# Reading a nanobody interface, swap by swap

The target was a dinitrogenase iron-molybdenum cofactor biosynthesis domain-containing protein from Thermotogae, or possibly one domain of it: MKIAVPVKEKSMNSIPDDRFARAKYFLIYDPETGNEEYIEPDNSVAHGAGPMAVNMLTKKGVDALIAFHLGGNAIQAIEAAGIAFYEAFVGTAKENIDAVLRKRK

The starting binder was a 126-residue nanobody: QVQLVESGGGLVQAGGSLRLSCAASGRTFTLTSMGWFRQAQGKEREFVATILLINDKTYYTNSVKGRFTISRDDATNTVYLQMNSLKPEDTAIYYCAASLILMRELIGKQEYYKYWGQGTQVTVSS

Predicted starting complex, target first:
Amino acid sequence: MKIAVPVKEKSMNSIPDDRFARAKYFLIYDPETGNEEYIEPDNSVAHGAGPMAVNMLTKKGVDALIAFHLGGNAIQAIEAAGIAFYEAFVGTAKENIDAVLRKRK
Amino acid sequence: QVQLVESGGGLVQAGGSLRLSCAASGRTFTLTSMGWFRQAQGKEREFVATILLINDKTYYTNSVKGRFTISRDDATNTVYLQMNSLKPEDTAIYYCAASLILMRELIGKQEYYKYWGQGTQVTVSS
């Protein structure tokens, strides 16, 4: 189960970014390998940033997204992509990821 | 893709009990919540109960609190609805529903559940 988290820093100890599509980085974590990948979202578009970000997550094989909130267009896109969405809680990306993995195994 | 299959519906006398089951298959690891809605003849589909798969927190519509219990078995990807003290007004088609979205304010809204079962009839006689 690959998990994406918008983050402010390239670290598992980063706080999740308040923004999804305009986040500073996306952390993509693979619990099978322990691999951490950090991606800068494409900020060149004026509109449709949410669905574009979801498309990128799909191409990366992301199964779940953890973020503080999503806009309506991003919600529609995440559901269409079959990617789970969890509201983030106050804490690090690692703490949020661990909570999801603990219950989903 | 996720498939949901309900079972356990039937005819029961008022005051009796039934246990509904919903087995999930496919990409079940992406599910955030599973729950039950019901639709009585001539009425809109209404929320009954949901369980969050991350922490087992449960939510119920007021008319079933204290009588219905939602639970799950992680090993079998199955959710149960134990219905006790059944009343004629509980008569409905019961639908299992599952969501990819975990946003607490949306749990009771049917438009946020992506996957639906075929439904199972529950009939409570006087």

The site centered on a target strand running from Ala84 to Glu87. Around it, the target presented Glu79, Ala99 and Val100 on helices, and Met1, Asp63, Gly82 and Arg104 on loops. The nanobody reached this surface with its three binding loops, CDR1, CDR2 and CDR3, the third of which paired with the strand through backbone hydrogen bonds.

Every structure and outcome here reflects a computer model's prediction, and none was measured in a lab. A script made each design by applying swaps to the best sequence so far, called the parent sequence. Residues are numbered sequentially along each chain, without an antibody numbering scheme.

## The binding loops around target Tyr86 and Arg104

The first design made the swap Leu31Asp in CDR1, and it ranked worse than the parent sequence. The leucine had only grazed target Tyr86, yet with aspartate the nanobody could not be placed reliably on the target. So light a contact hardly explains the loss, though a negative charge may have suited this part of the loop poorly.

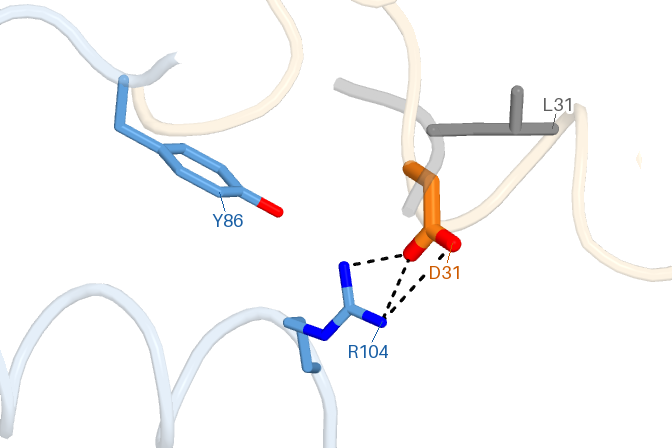
Binder Leu31Asp near target Tyr86 and Arg104, with the old side chain in gray, the new one in orange and target residues in blue. In every panel, a dashed line is a polar contact in that particular model; the discussion ignores those that don't recur across predictions.

In CDR2, Leu53Tyr left computed binding about where it was. The leucine had rested against target Arg104, whereas tyrosine only brushed target Lys103 and Arg104. Elsewhere, binder Met103 picked up target Ile75 and binder Ile54 let go of target Val100, changes that may have offset each other. The swap was not kept.

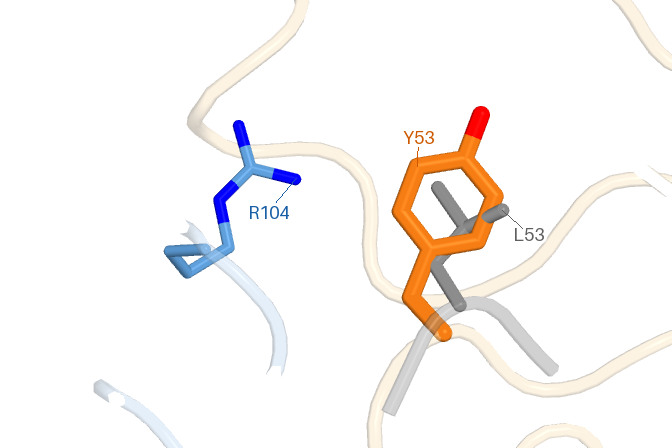
Binder Leu53Tyr beside target Arg104.

Pairing Leu31Asp with Leu100Met in CDR3 made predicted affinity far lower. In the parent sequence, binder Leu100 lay against target Gly82 and shared a backbone hydrogen bond with target Phe85. The new design gave no trustworthy model of the complex. Leu31Asp had already been unfavorable alone, so the drop could not simply be charged to the methionine.

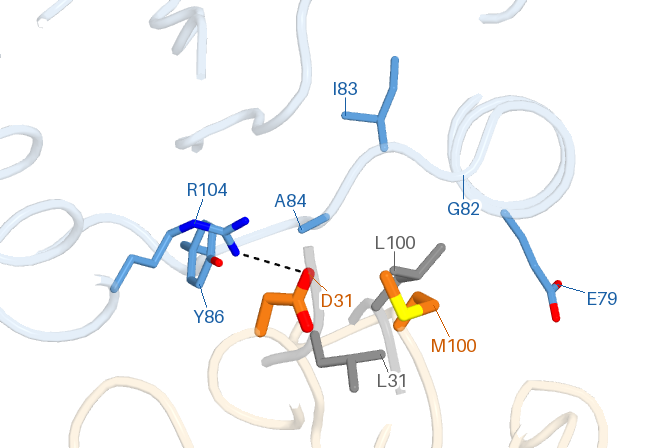
Binder Leu100Met and Leu31Asp with target Glu79, Gly82, Ile83, Ala84, Tyr86 and Arg104.

Leu53Ile was predicted to be harmless, but brought no gain and was not retained. Like tyrosine, isoleucine traded the packing on target Arg104 for glancing contact with target Lys103 and Arg104. Since both replacements loosened that contact at no apparent cost, it probably contributed little.

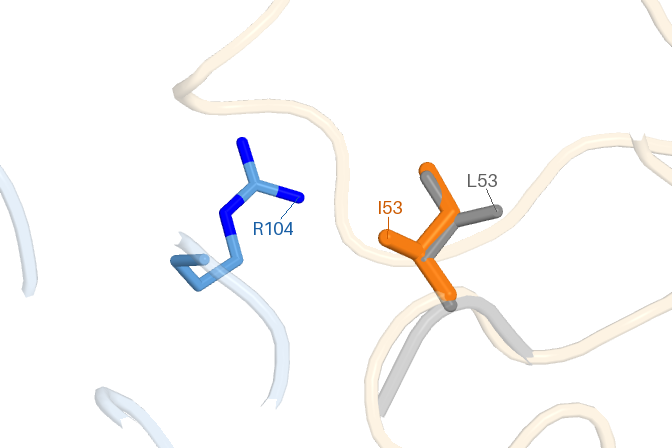
Binder Leu53Ile beside target Arg104.

With Thr30Ile in CDR1, computed binding went up, and this design became the parent sequence. Threonine had skimmed target Asp63, Gly82 and Ala84, and isoleucine still only skimmed the latter two. The new contacts appeared in CDR3, where binder Leu100 met target Glu79 and binder Met103 met target Ile75. The larger, nonpolar side chain may therefore have acted indirectly, by adjusting how the loops sat.

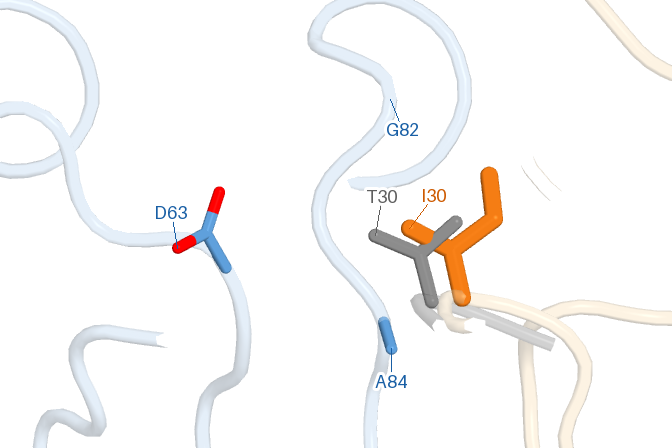
Binder Thr30Ile with target Asp63, Gly82 and Ala84.

## Along the target strand

The next design combined Ile101Gln and Lys114Ile in CDR3, and it ranked far worse. Binder Ile101 had packed against target Glu79 and Phe85, while binder Lys114 made only faint contact with that glutamate. Afterward, no dependable binding arrangement emerged. A polar amide may be a poor partner for the phenylalanine ring, and losing a positive charge near a glutamate could also hurt, but the effects were not separated.

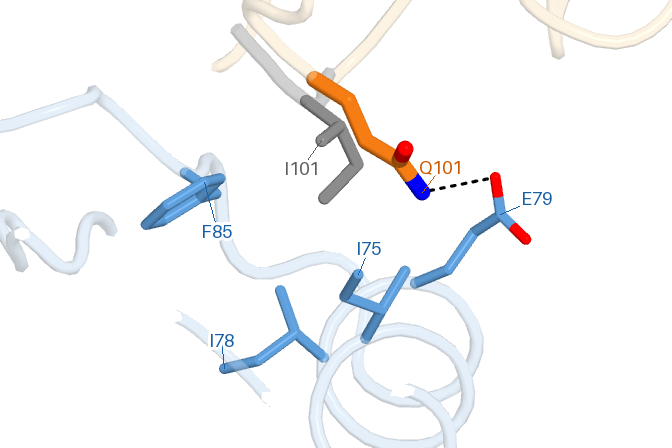
Binder Ile101Gln with target Ile75, Ile78, Glu79 and Phe85.

Thr32Gly, in CDR1, sent computed binding sharply down. The threonine had sat against target Tyr86, and with glycine the nanobody's placement became uncertain. Glycine removes the side chain and makes the backbone more flexible, either of which could have undermined the fit.

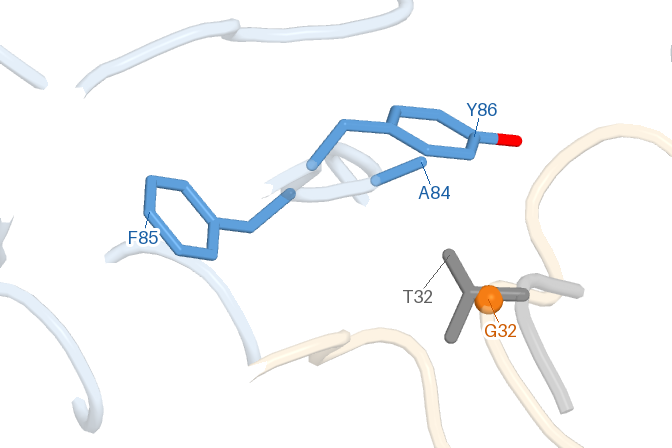
Binder Thr32Gly with target Ala84, Phe85 and Tyr86.

At the same position, Thr32Asn was predicted to be very harmful. Where threonine had fitted against target Tyr86, asparagine yielded no convincing complex. Having a small polar side chain was evidently not enough. Together, the two results suggest that threonine's compact shape, branched close to the backbone, mattered here.

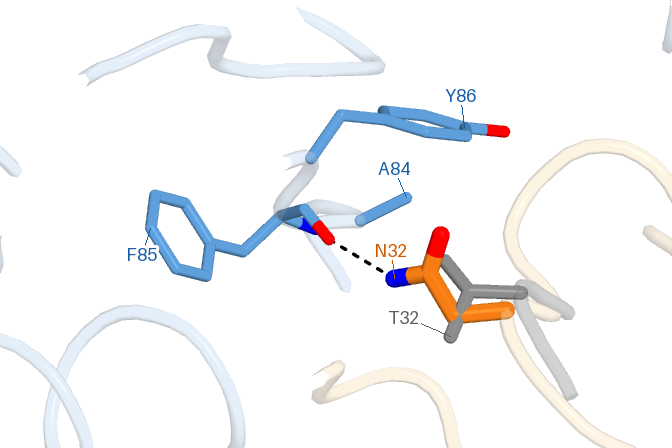
Binder Thr32Asn with target Ala84, Phe85 and Tyr86.

A design carrying Asp56Ala in CDR2 and Leu102Phe in CDR3 had lower predicted affinity. Binder position 56 had no lasting contact with the target in either form. Binder Leu102 had made backbone hydrogen bonds with target Phe85 and Glu87 while leaning on target Tyr86. Phenylalanine kept the bond to Phe85, lost the bond to Glu87, and packed on that glutamate instead of the tyrosine. Binder Thr28 also gained a backbone hydrogen bond to target Arg104. Disturbed strand pairing is a plausible cause, though an indirect effect of Asp56Ala remains possible.

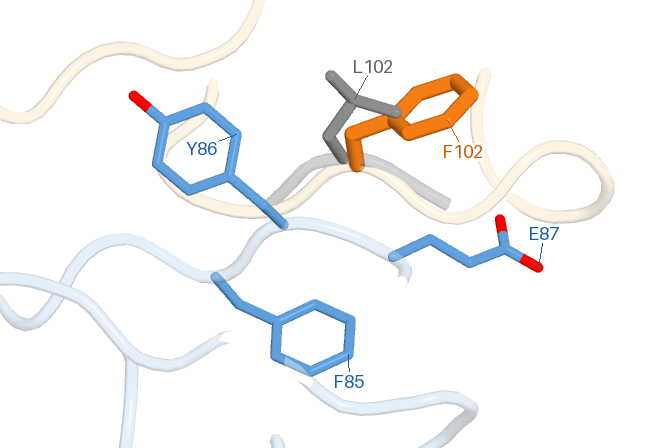
Binder Leu102Phe with target Phe85, Tyr86 and Glu87.

## Near target Lys103 and Asp63

After the CDR2 swap Ile54Val, the design ranked about level with the parent sequence. Isoleucine had reached target Tyr86, Ala99, Val100 and Lys103, while valine, one carbon smaller, held on to Lys103 alone. A new backbone hydrogen bond from binder Phe29 to target Arg104 may have compensated, or the lost packing may have been worth little. Isoleucine stayed.

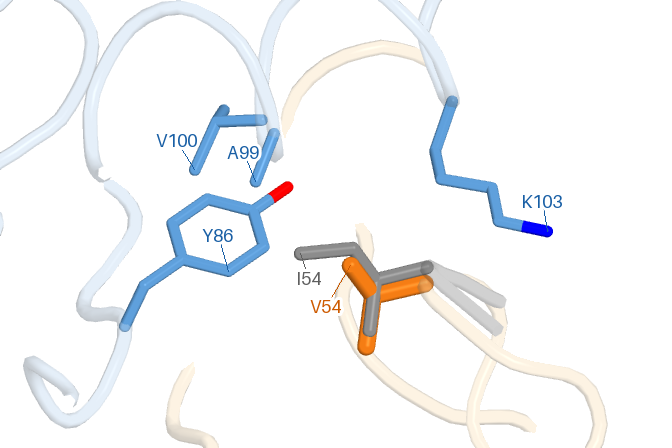
Binder Ile54Val with target Tyr86, Ala99, Val100 and Lys103.

Phe29Asp in CDR1 made no real difference to predicted affinity and was not carried forward. The ring had lain against target Asp63, whereas aspartate made only light contact with target Met1, Lys103 and Arg104. Tolerance of such a drastic change in chemistry suggests that the interface depended little on this side chain.

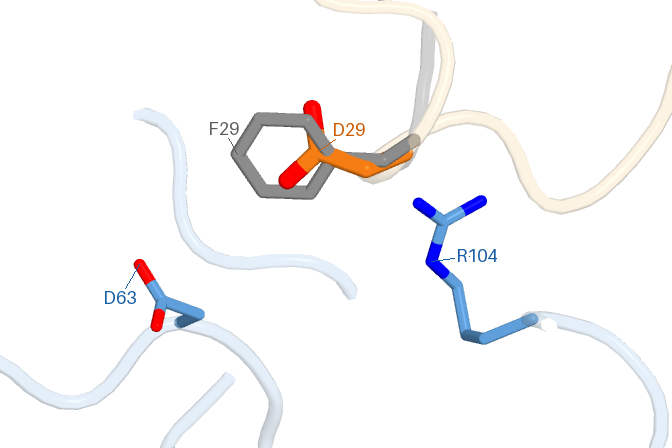
Binder Phe29Asp with target Asp63 and Arg104.

## CDR3 between the target's helix and strand

Asn55Asp in CDR2 came together with Tyr112Arg in CDR3, and computed binding went up by a large margin. Binder position 55 made no persistent target contact before or after. Binder Tyr112 had scarcely reached target Glu79, but arginine formed a salt bridge with it and packed against target Ile75, which binder Ile101 now touched as well.

Arginine suits such a helix surface, offering a hydrocarbon stem to the isoleucine and a positive tip to the glutamate. That makes it the likelier contributor, although neither swap was tested alone. Both entered the parent sequence.

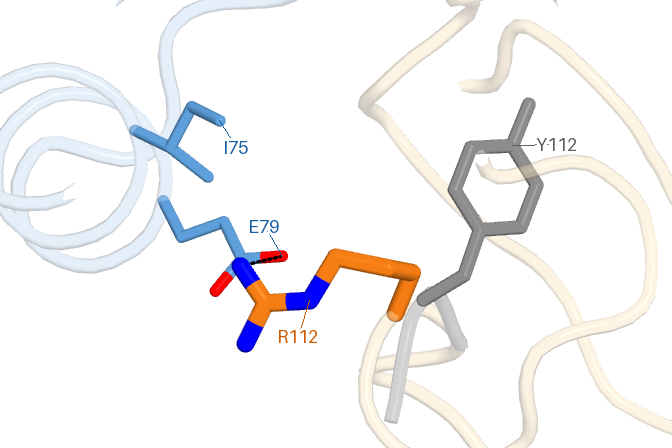
Binder Tyr112Arg with target Ile75 and Glu79.

Met103Arg, also in CDR3, ranked far worse than this new parent sequence. Methionine had nestled among target His69, Ile75 and Phe85. Arginine still touched Ile75 and Phe85, and it added a hydrogen bond to the backbone of target Leu70, plus packing and a salt bridge with target Glu87.

However, the binder's own Arg104 lost its backbone hydrogen bond to target Glu87, and binder Lys114 went from hydrogen bonding with the backbone of target Glu79 to simply resting on that residue. A new backbone hydrogen bond from binder Phe29 to the target's Arg104 did not rescue the design. Placing a charge in a largely nonpolar spot probably cost more than the salt bridge returned.

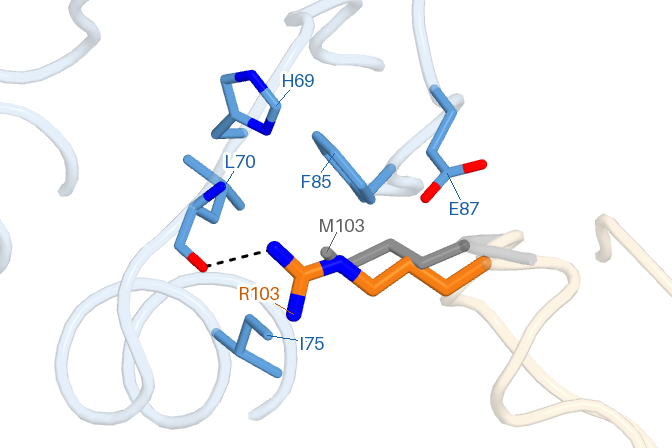
Binder Met103Arg with target His69, Leu70, Ile75, Phe85 and Glu87.

The CDR3 pair Leu100Pro and Leu102Phe gave much lower predicted affinity. Both leucines had bonded to the backbone of the target strand, and binder Leu100 also packed against target Glu79, Gly82 and Ala84. The altered nanobody had no reliable bound position. Proline lacks a backbone amide hydrogen and restricts backbone shape, so it could have disrupted the pairing, but the phenylalanine may have shared the blame.

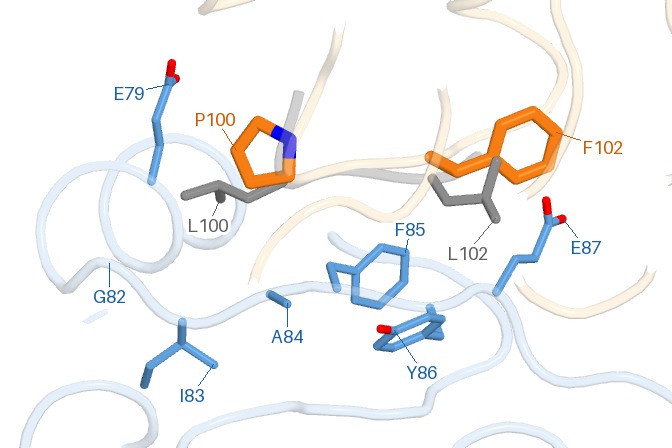
Binder Leu100Pro and Leu102Phe with target Glu79 and the stretch from Gly82 to Glu87.

Arg104Tyr in the binder's CDR3 was predicted to be helpful, and it joined the parent sequence. Arginine had formed a backbone hydrogen bond and a salt bridge with target Glu87. Tyrosine preserved the hydrogen bond and packed against the glutamate, while binder Ile101 slipped away from target Ile75. These contacts do not clearly explain the gain. Salt bridges must compete with water, so a ring covering the same surface may have been worth more.

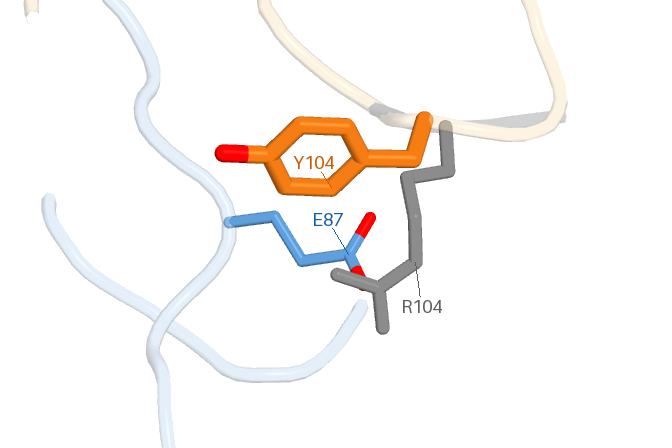
Binder Arg104Tyr beside target Glu87.

When Ile30Lys in CDR1 was combined with Leu102Phe, computed binding went down steeply. Binder Ile30 had lightly touched target Asp63, Gly82 and Ala84. Lysine packed on that aspartate, formed a salt bridge with it, and hydrogen bonded to the backbone of target Gly82. This time, binder Phe102 kept the leucine's strand bonds and its contact with target Tyr86.

The losses lay elsewhere. Binder Arg27 gave up its hydrogen bond to target Gly82, binder Phe29 left target Arg104, and binder Leu100 left target Glu79, where binder Lys114 gained packing. The new lysine may have competed with binder Arg27 for the same partners, but neither swap can be singled out.

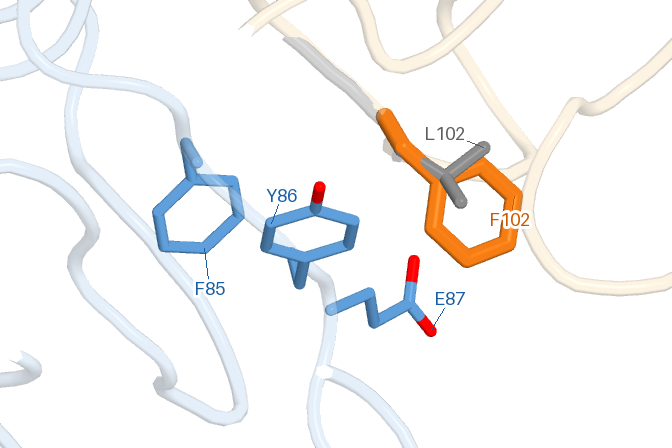
Binder Leu102Phe with target Phe85, Tyr86 and Glu87.

On its own, Leu100Met ranked about the same as the parent sequence and was not adopted. Methionine retained the backbone bond with target Phe85 and the packing on target Glu79, Gly82 and Ala84, and it also reached target Ile83. Either nonpolar side chain seemed adequate. This hints that the earlier drop with Leu31Asp owed more to the aspartate or the combination, although the parent sequence had since changed.

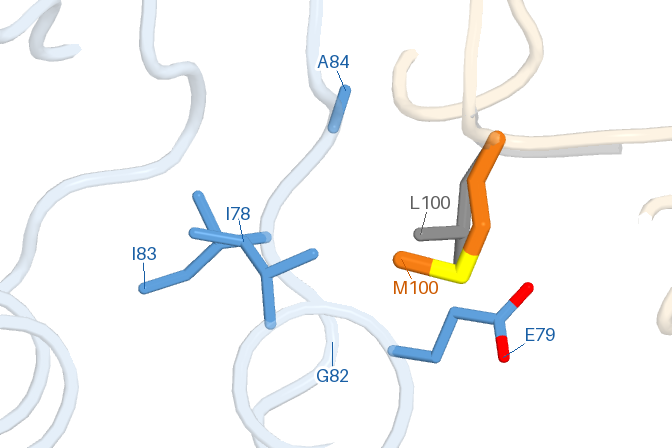
Binder Leu100Met with target Ile78, Glu79, Gly82, Ile83 and Ala84.

## The whole interface

The best design carried Thr30Ile, Asn55Asp, Arg104Tyr and Tyr112Arg. It ranked far better than the starting nanobody, and its interface was predicted with confidence.

Its sequence was: QVQLVESGGGLVQAGGSLRLSCAASGRTFILTSMGWFRQAQGKEREFVATILLIDDKTYYTNSVKGRFTISRDDATNTVYLQMNSLKPEDTAIYYCAASLILMYELIGKQERYKYWGQGTQVTVSS

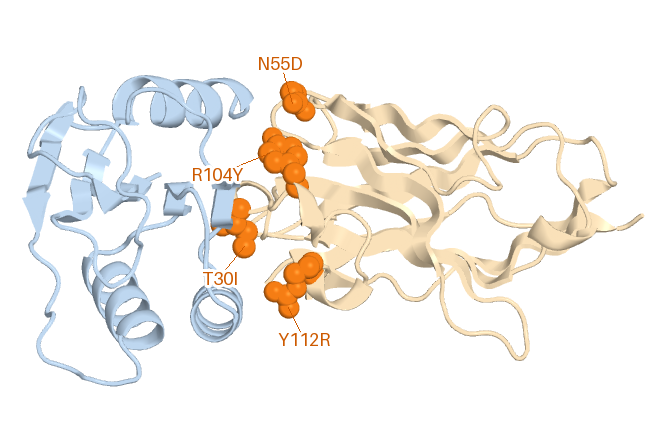
The final complex, with the target in pale blue, the binder in pale orange and the side chains that differ from the start as orange spheres.

For this target, the predictions favored a CDR3 that paired its backbone with target Phe85 and Glu87 through binder positions 100 and 102, and surrounded that pairing with nonpolar side chains. In the binder, that meant leucine or methionine at 100, isoleucine at 101, leucine at 102 and methionine at 103, followed by tyrosine at 104. They also favored threonine at 32 against target Tyr86, isoleucine at 30, and arginine at 112 against target Ile75 and Glu79, with the caveat that the arginine arrived alongside binder Asp55. Binder positions 29, 53 and 54 tolerated the replacements tried.

The predictions argued against aspartate at binder position 31, glycine or asparagine at 32, and arginine at 103. Ile30Lys, Asp56Ala, Leu100Pro, Ile101Gln, Leu102Phe and Lys114Ile appeared only in losing pairs, so they remain suspects. A new salt bridge was no guarantee of higher predicted affinity: it accompanied a gain only where the neighboring hydrogen bonds and packing survived.